User: The target is the SpoVG family protein from Agathobacter rectalis.

Target sequence: MDISVKLGLTKGDSNVKALATVTIDNQFAIHGLKVVEGKKGDFIAYPSQKKADGSYADVAHPVTAEARQAINDAVIAAYDKAREKAAEVAKEDVEPER

Starting antibody Fv, each chain numbered sequentially: VH: QVQLVQSGAEVKKPGSSVKVSCKASGGSISDGTISWVRQAPGQGLEWMGWIIAKDDIYNYAQKFQGRVIITADESSNTAYMELNSLKSEDTAVYYCAKNQKVEEEKKGKKKKVRKNIWGQGTMVTVSS VL: DIVLTQTPLSLPVSLGDQASISCRSSQSSVDSDGYNLFHWYLQKPGQSPKLLIYKVSYRESGVPDRFSGSGSGTDFTLKISRVEAEDLGVYFCSQLEPLLRRTFGAGTKLELK

Reply: Every structure and binding outcome discussed here is computed rather than measured.

User: The first round is heavy-chain Y58->T. This CDR-H2 tyrosine lies against target K6, L7 and G8, with backbone hydrogen bonds to L7 and L9. What happens?

Reply: The swap is predicted to be damaging, so the start remains the reference. Threonine keeps only the L9 bond. The large ring probably helps seat the loop along this target strand.

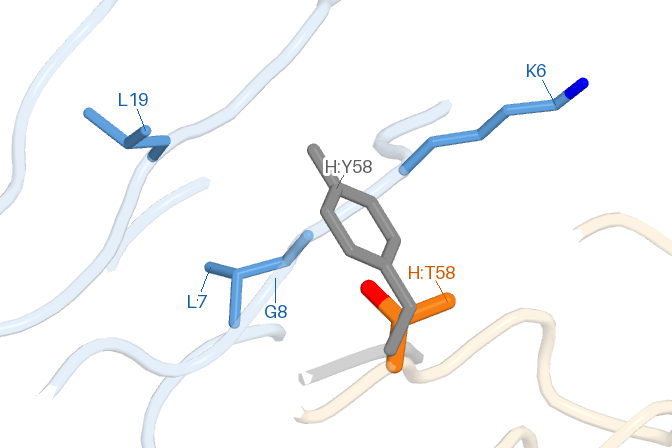
Heavy-chain Y58->T beside target K6, L7 and G8, with the old side chain gray, the new one orange and target residues blue. These views use one predicted model apiece and draw its polar contacts as dashes; some don't hold up in repeat predictions, and the text doesn't count them.

User: What about light-chain D33->I + Y54->I? D33 forms a salt bridge with target K91, and Y54 rests on V94 and P96.

Reply: The pair is predicted to be tolerated, with no real gain, and the reference stands. Neither isoleucine holds a lasting contact, suggesting that the old interactions are dispensable.

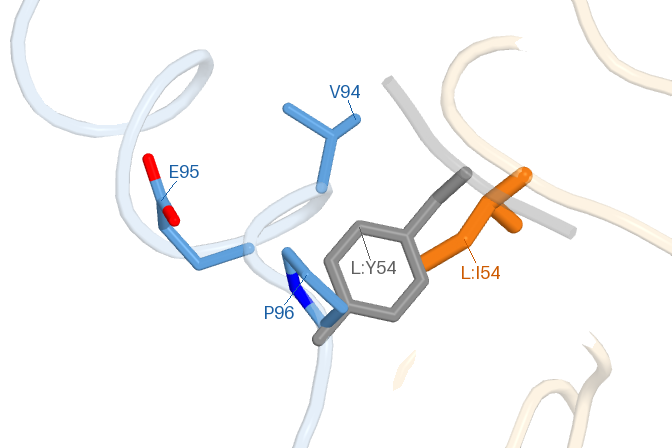
Light-chain Y54->I near target V94, E95 and P96.

User: Heavy-chain T33, in CDR-H1, only grazes target V89. How does T33->K fare?

Reply: It is predicted to be advantageous and becomes the reference. Lysine lies against target V89 and forms a salt bridge with D93. Its length and positive tip likely suit this helix, where a hydrophobic residue sits one turn from an acid.

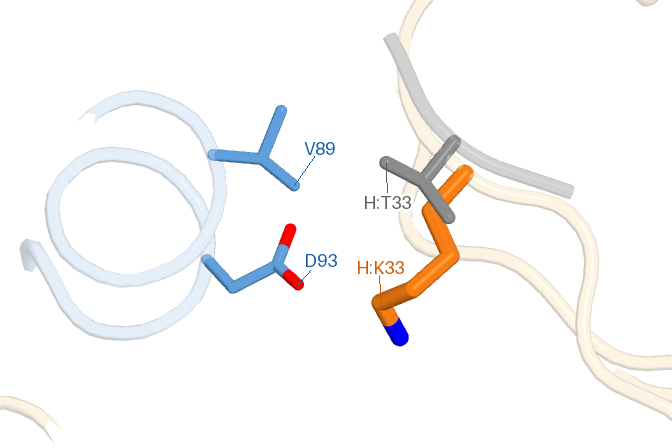
Heavy-chain T33->K with target V89 and D93.

User: Next is heavy-chain I52->V + D55->E. I52 contacts target K85 and V89, while D55 bridges to K81 and K85.

Reply: This combination is predicted to be severely damaging and is dropped. Valine hardly reaches target V89, and glutamate touches K85 but makes neither salt bridge. Both swaps preserve chemistry while altering length, so reach may matter, though their effects cannot be separated.

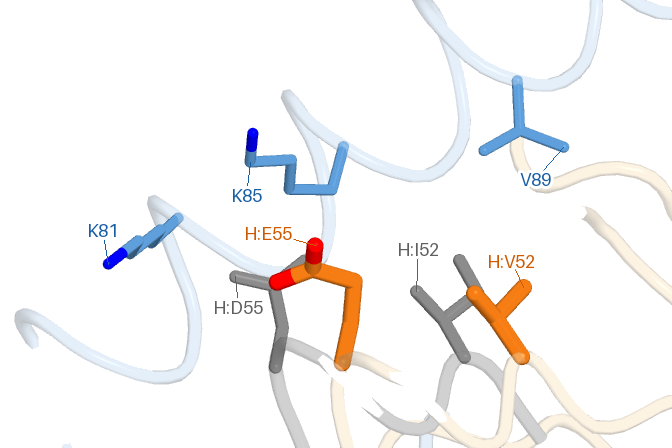
Heavy-chain I52->V + D55->E with target K81, K85 and V89.

User: And heavy-chain K112->L + light-chain L99->I? K112 brushes target E97, and L99 sits against L9.

Reply: Together they are predicted to be damaging, leaving the reference unchanged. The new leucine skims target E97 and R98, and isoleucine still meets L9. Such similar contacts do not explain the decline.

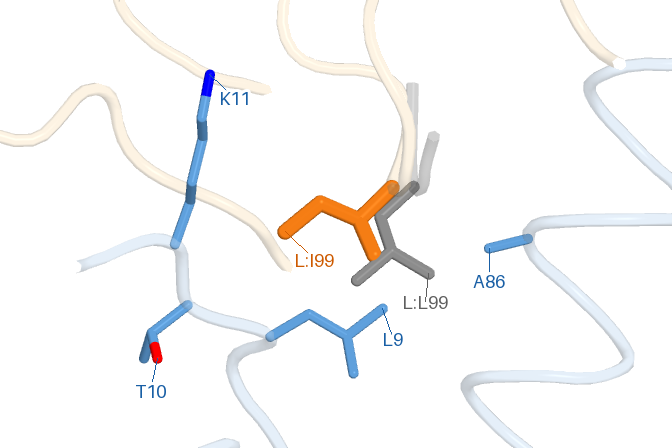
Light-chain L99->I near target L9, K11 and A86.

User: Consider light-chain G34->R + L37->I in CDR-L1. G34 has no consistent target contact, and L37 leans on target V94.

Reply: These swaps are predicted to be tolerated, making no real difference, and are not kept. Arginine finds no stable partner, and isoleucine only grazes target V94. Close contact from light-chain position 37 seems optional.

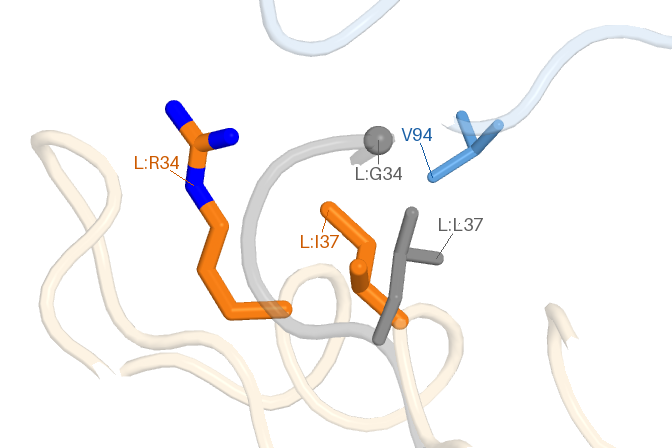
Light-chain G34->R + L37->I near target V94.

User: What follows from heavy-chain K33->Y + light-chain L100->Y? K33 engages target V89 and D93, while L100, in CDR-L3, covers A86, V89 and A90.

Reply: The double swap is predicted to be damaging, so the reference holds. Heavy-chain Y33 retains target V89 but cannot make the D93 salt bridge. Light-chain Y100 trades V89 for A87, and heavy-chain D56 loses its backbone bond to target L7. The missing charge, the bulkier ring or both could be responsible.

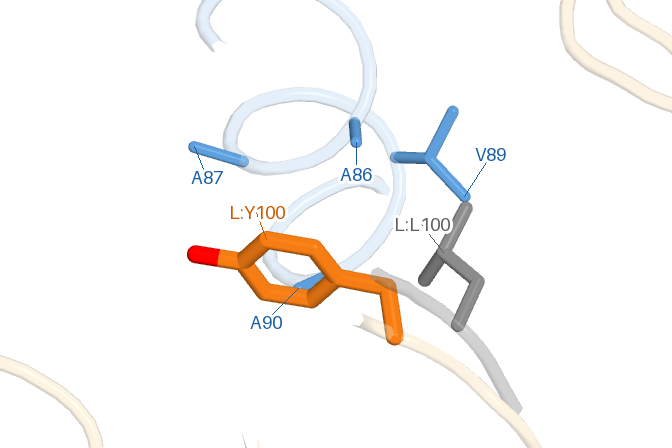
Light-chain L100->Y with target A86, A87, V89 and A90.

User: Suppose light-chain L100->Y comes with another partner: heavy-chain R114->E + light-chain L100->Y. R114, in CDR-H3, lies against target D93, and L100 covers the same helix patch.

Reply: This pairing is predicted to be damaging and is set aside. Glutamate lands beside target E92, where like charges probably repel. Tyrosine again exchanges target V89 for A87, so the cost cannot be assigned to charge alone.

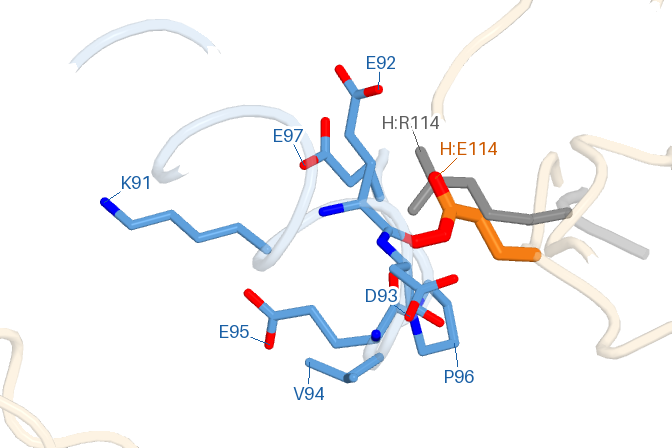
Heavy-chain R114->E near target E92, D93 and E95.

User: How about heavy-chain N59->W + light-chain L100->N? N59 touches target L9, and L100 contacts A86, V89 and A90.

Reply: The effect is predicted to be severely damaging, and neither swap is kept. No reliable bound arrangement emerges, so new contacts cannot be described. Tryptophan might crowd the strand, or polar asparagine might suit the nonpolar helix patch poorly.

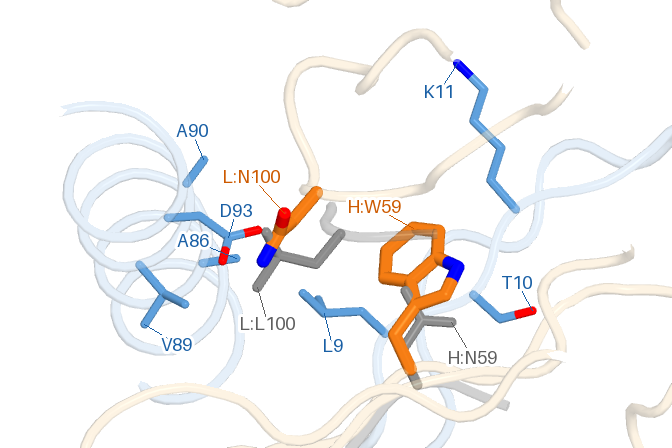
Heavy-chain N59->W + light-chain L100->N near target L9, A86, V89 and A90.

User: Light-chain K55, in CDR-L2, rests on target V94. What does K55->L do?

Reply: It is predicted to be damaging, so lysine stays. Leucine touches target V94 and P96, and light-chain Y35 and Y58 also reach P96. These added contacts do not account for the result, although losing a positive charge near the acidic target tail might.

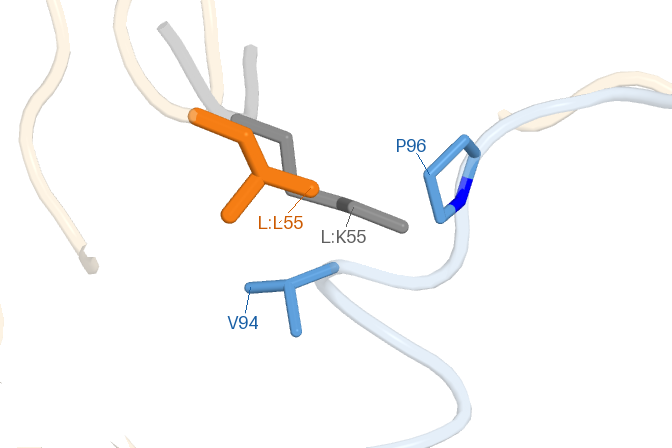
Light-chain K55->L with target V94 and P96.

User: Now take light-chain Y35->F + Y54->R. Y35 contacts target A90, and Y54 contacts P96.

Reply: With little net change, the pair is predicted to be tolerated, and the reference remains. Phenylalanine meets target E95, while arginine just brushes D93 and V94. This edge of the interface appears adaptable.

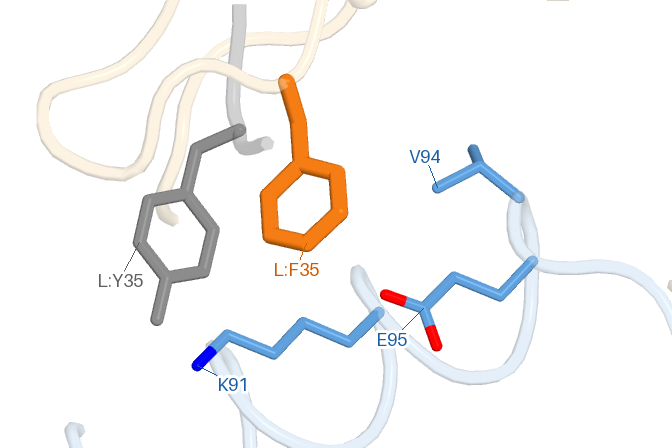
Light-chain Y35->F near target K91, V94 and E95, with the old binder laid onto the new pose.

User: What about light-chain L100->R alone, replacing the leucine on target A86, V89 and A90?

Reply: That swap is predicted to be severely damaging and is discarded. Arginine makes no sustained target contact. This isolates the position and, consistent with the tyrosine and asparagine rounds, suggests that the patch prefers a medium-sized aliphatic side chain.

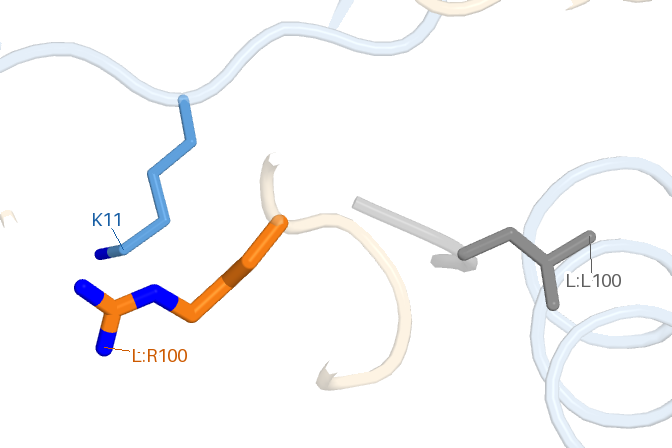
Light-chain L100->R with target K11, the old binder laid onto the new pose.

User: And heavy-chain Y58->P? The tyrosine lines target K6, L7 and G8 and bonds to the L7 and L9 backbone.

Reply: Proline is predicted to be severely damaging, so tyrosine stays. The binder shifts, with proline keeping only target G8 and the L9 bond. Heavy-chain D56 loses its L7 bond too. Like threonine, proline lacks the aromatic ring, and it also has no backbone NH to donate, which probably disrupts strand pairing further.

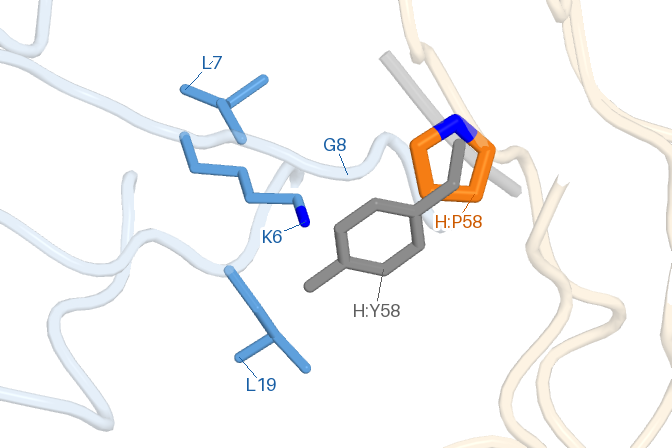
Heavy-chain Y58->P beside target K6, L7 and G8.

User: Light-chain R101, in CDR-L3, makes only marginal contact with target K11. How does R101->I turn out?

Reply: The swap is predicted to be advantageous, and this design becomes the reference. Isoleucine settles against target K11. It likely uses the lysine's hydrocarbon stem while removing a positive charge from beside another.

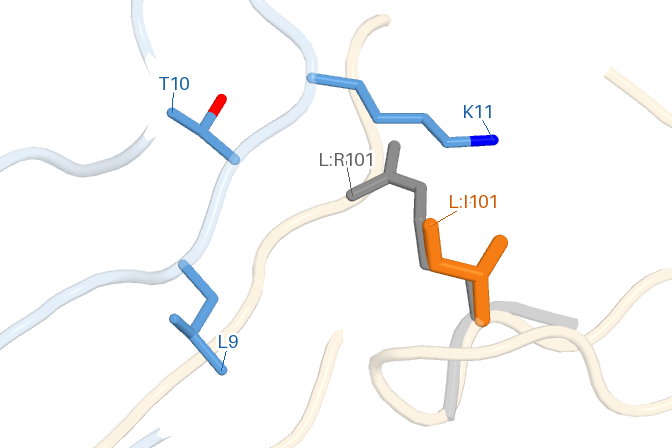
Light-chain R101->I near target L9, T10 and K11.

User: What of heavy-chain I52->M + light-chain P98->L? I52 now contacts target K85, and P98 has no regular partner.

Reply: The two together are predicted to be advantageous and enter the reference. Methionine spans target K85 and V89, while leucine lightly touches A86 and A87. Longer reach may help, which fits the weaker contact made by valine, but replacing proline could also relax CDR-L3. Neither swap is tested alone.

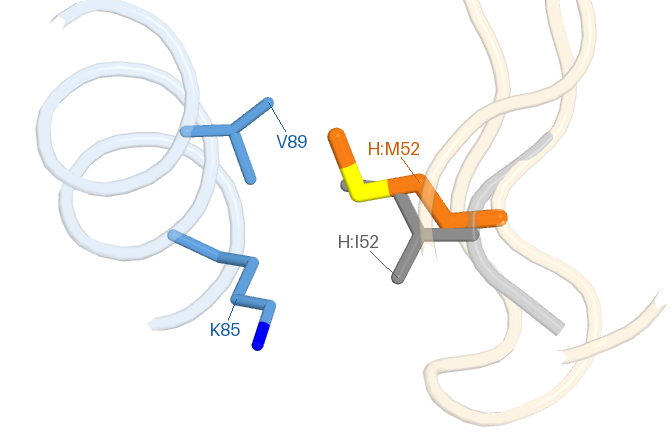
Heavy-chain I52->M with target K85 and V89.

User: Which design is best overall, and what does this target want?

Reply: The best carries heavy-chain T33->K + I52->M and light-chain P98->L + R101->I. It is predicted to be strongly advantageous over the start, with a confidently modelled interface.

Final sequence: VH: QVQLVQSGAEVKKPGSSVKVSCKASGGSISDGKISWVRQAPGQGLEWMGWIMAKDDIYNYAQKFQGRVIITADESSNTAYMELNSLKSEDTAVYYCAKNQKVEEEKKGKKKKVRKNIWGQGTMVTVSS VL: DIVLTQTPLSLPVSLGDQASISCRSSQSSVDSDGYNLFHWYLQKPGQSPKLLIYKVSYRESGVPDRFSGSGSGTDFTLKISRVEAEDLGVYFCSQLELLLIRTFGAGTKLELK

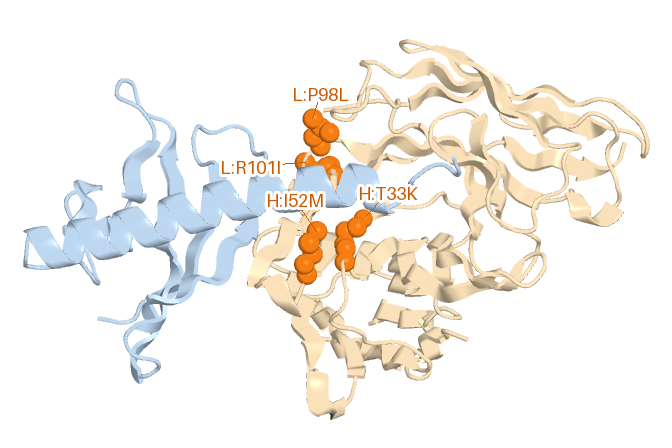
The whole final complex, with the target pale blue, the binder pale orange and side chains that differ from the start as orange spheres.

The predictions favor gripping both the target's K6 to L9 strand and its helix around V89. On the strand, they favor aromatic heavy-chain Y58, with backbone hydrogen bonds from it and heavy-chain D56. On the helix, they favor aliphatic light-chain L100 over target A86, V89 and A90, and possibly a long nonpolar side chain at heavy-chain 52.

Target D93 suits positive partners, most clearly heavy-chain K33, alongside heavy-chain R114 and light-chain R102. Beside target K11, nonpolar light-chain I101 is favored over arginine. Light-chain positions 33, 34, 35, 37 and 54 appear more forgiving.

The predictions disfavor threonine or proline at heavy-chain 58, arginine at light-chain 100 and leucine at light-chain 55. Less certainly, because the swaps come in pairs, they argue against tyrosine or asparagine at light-chain 100, tryptophan at heavy-chain 59, valine and glutamate together at heavy-chain 52 and 55, and an acid facing target E92.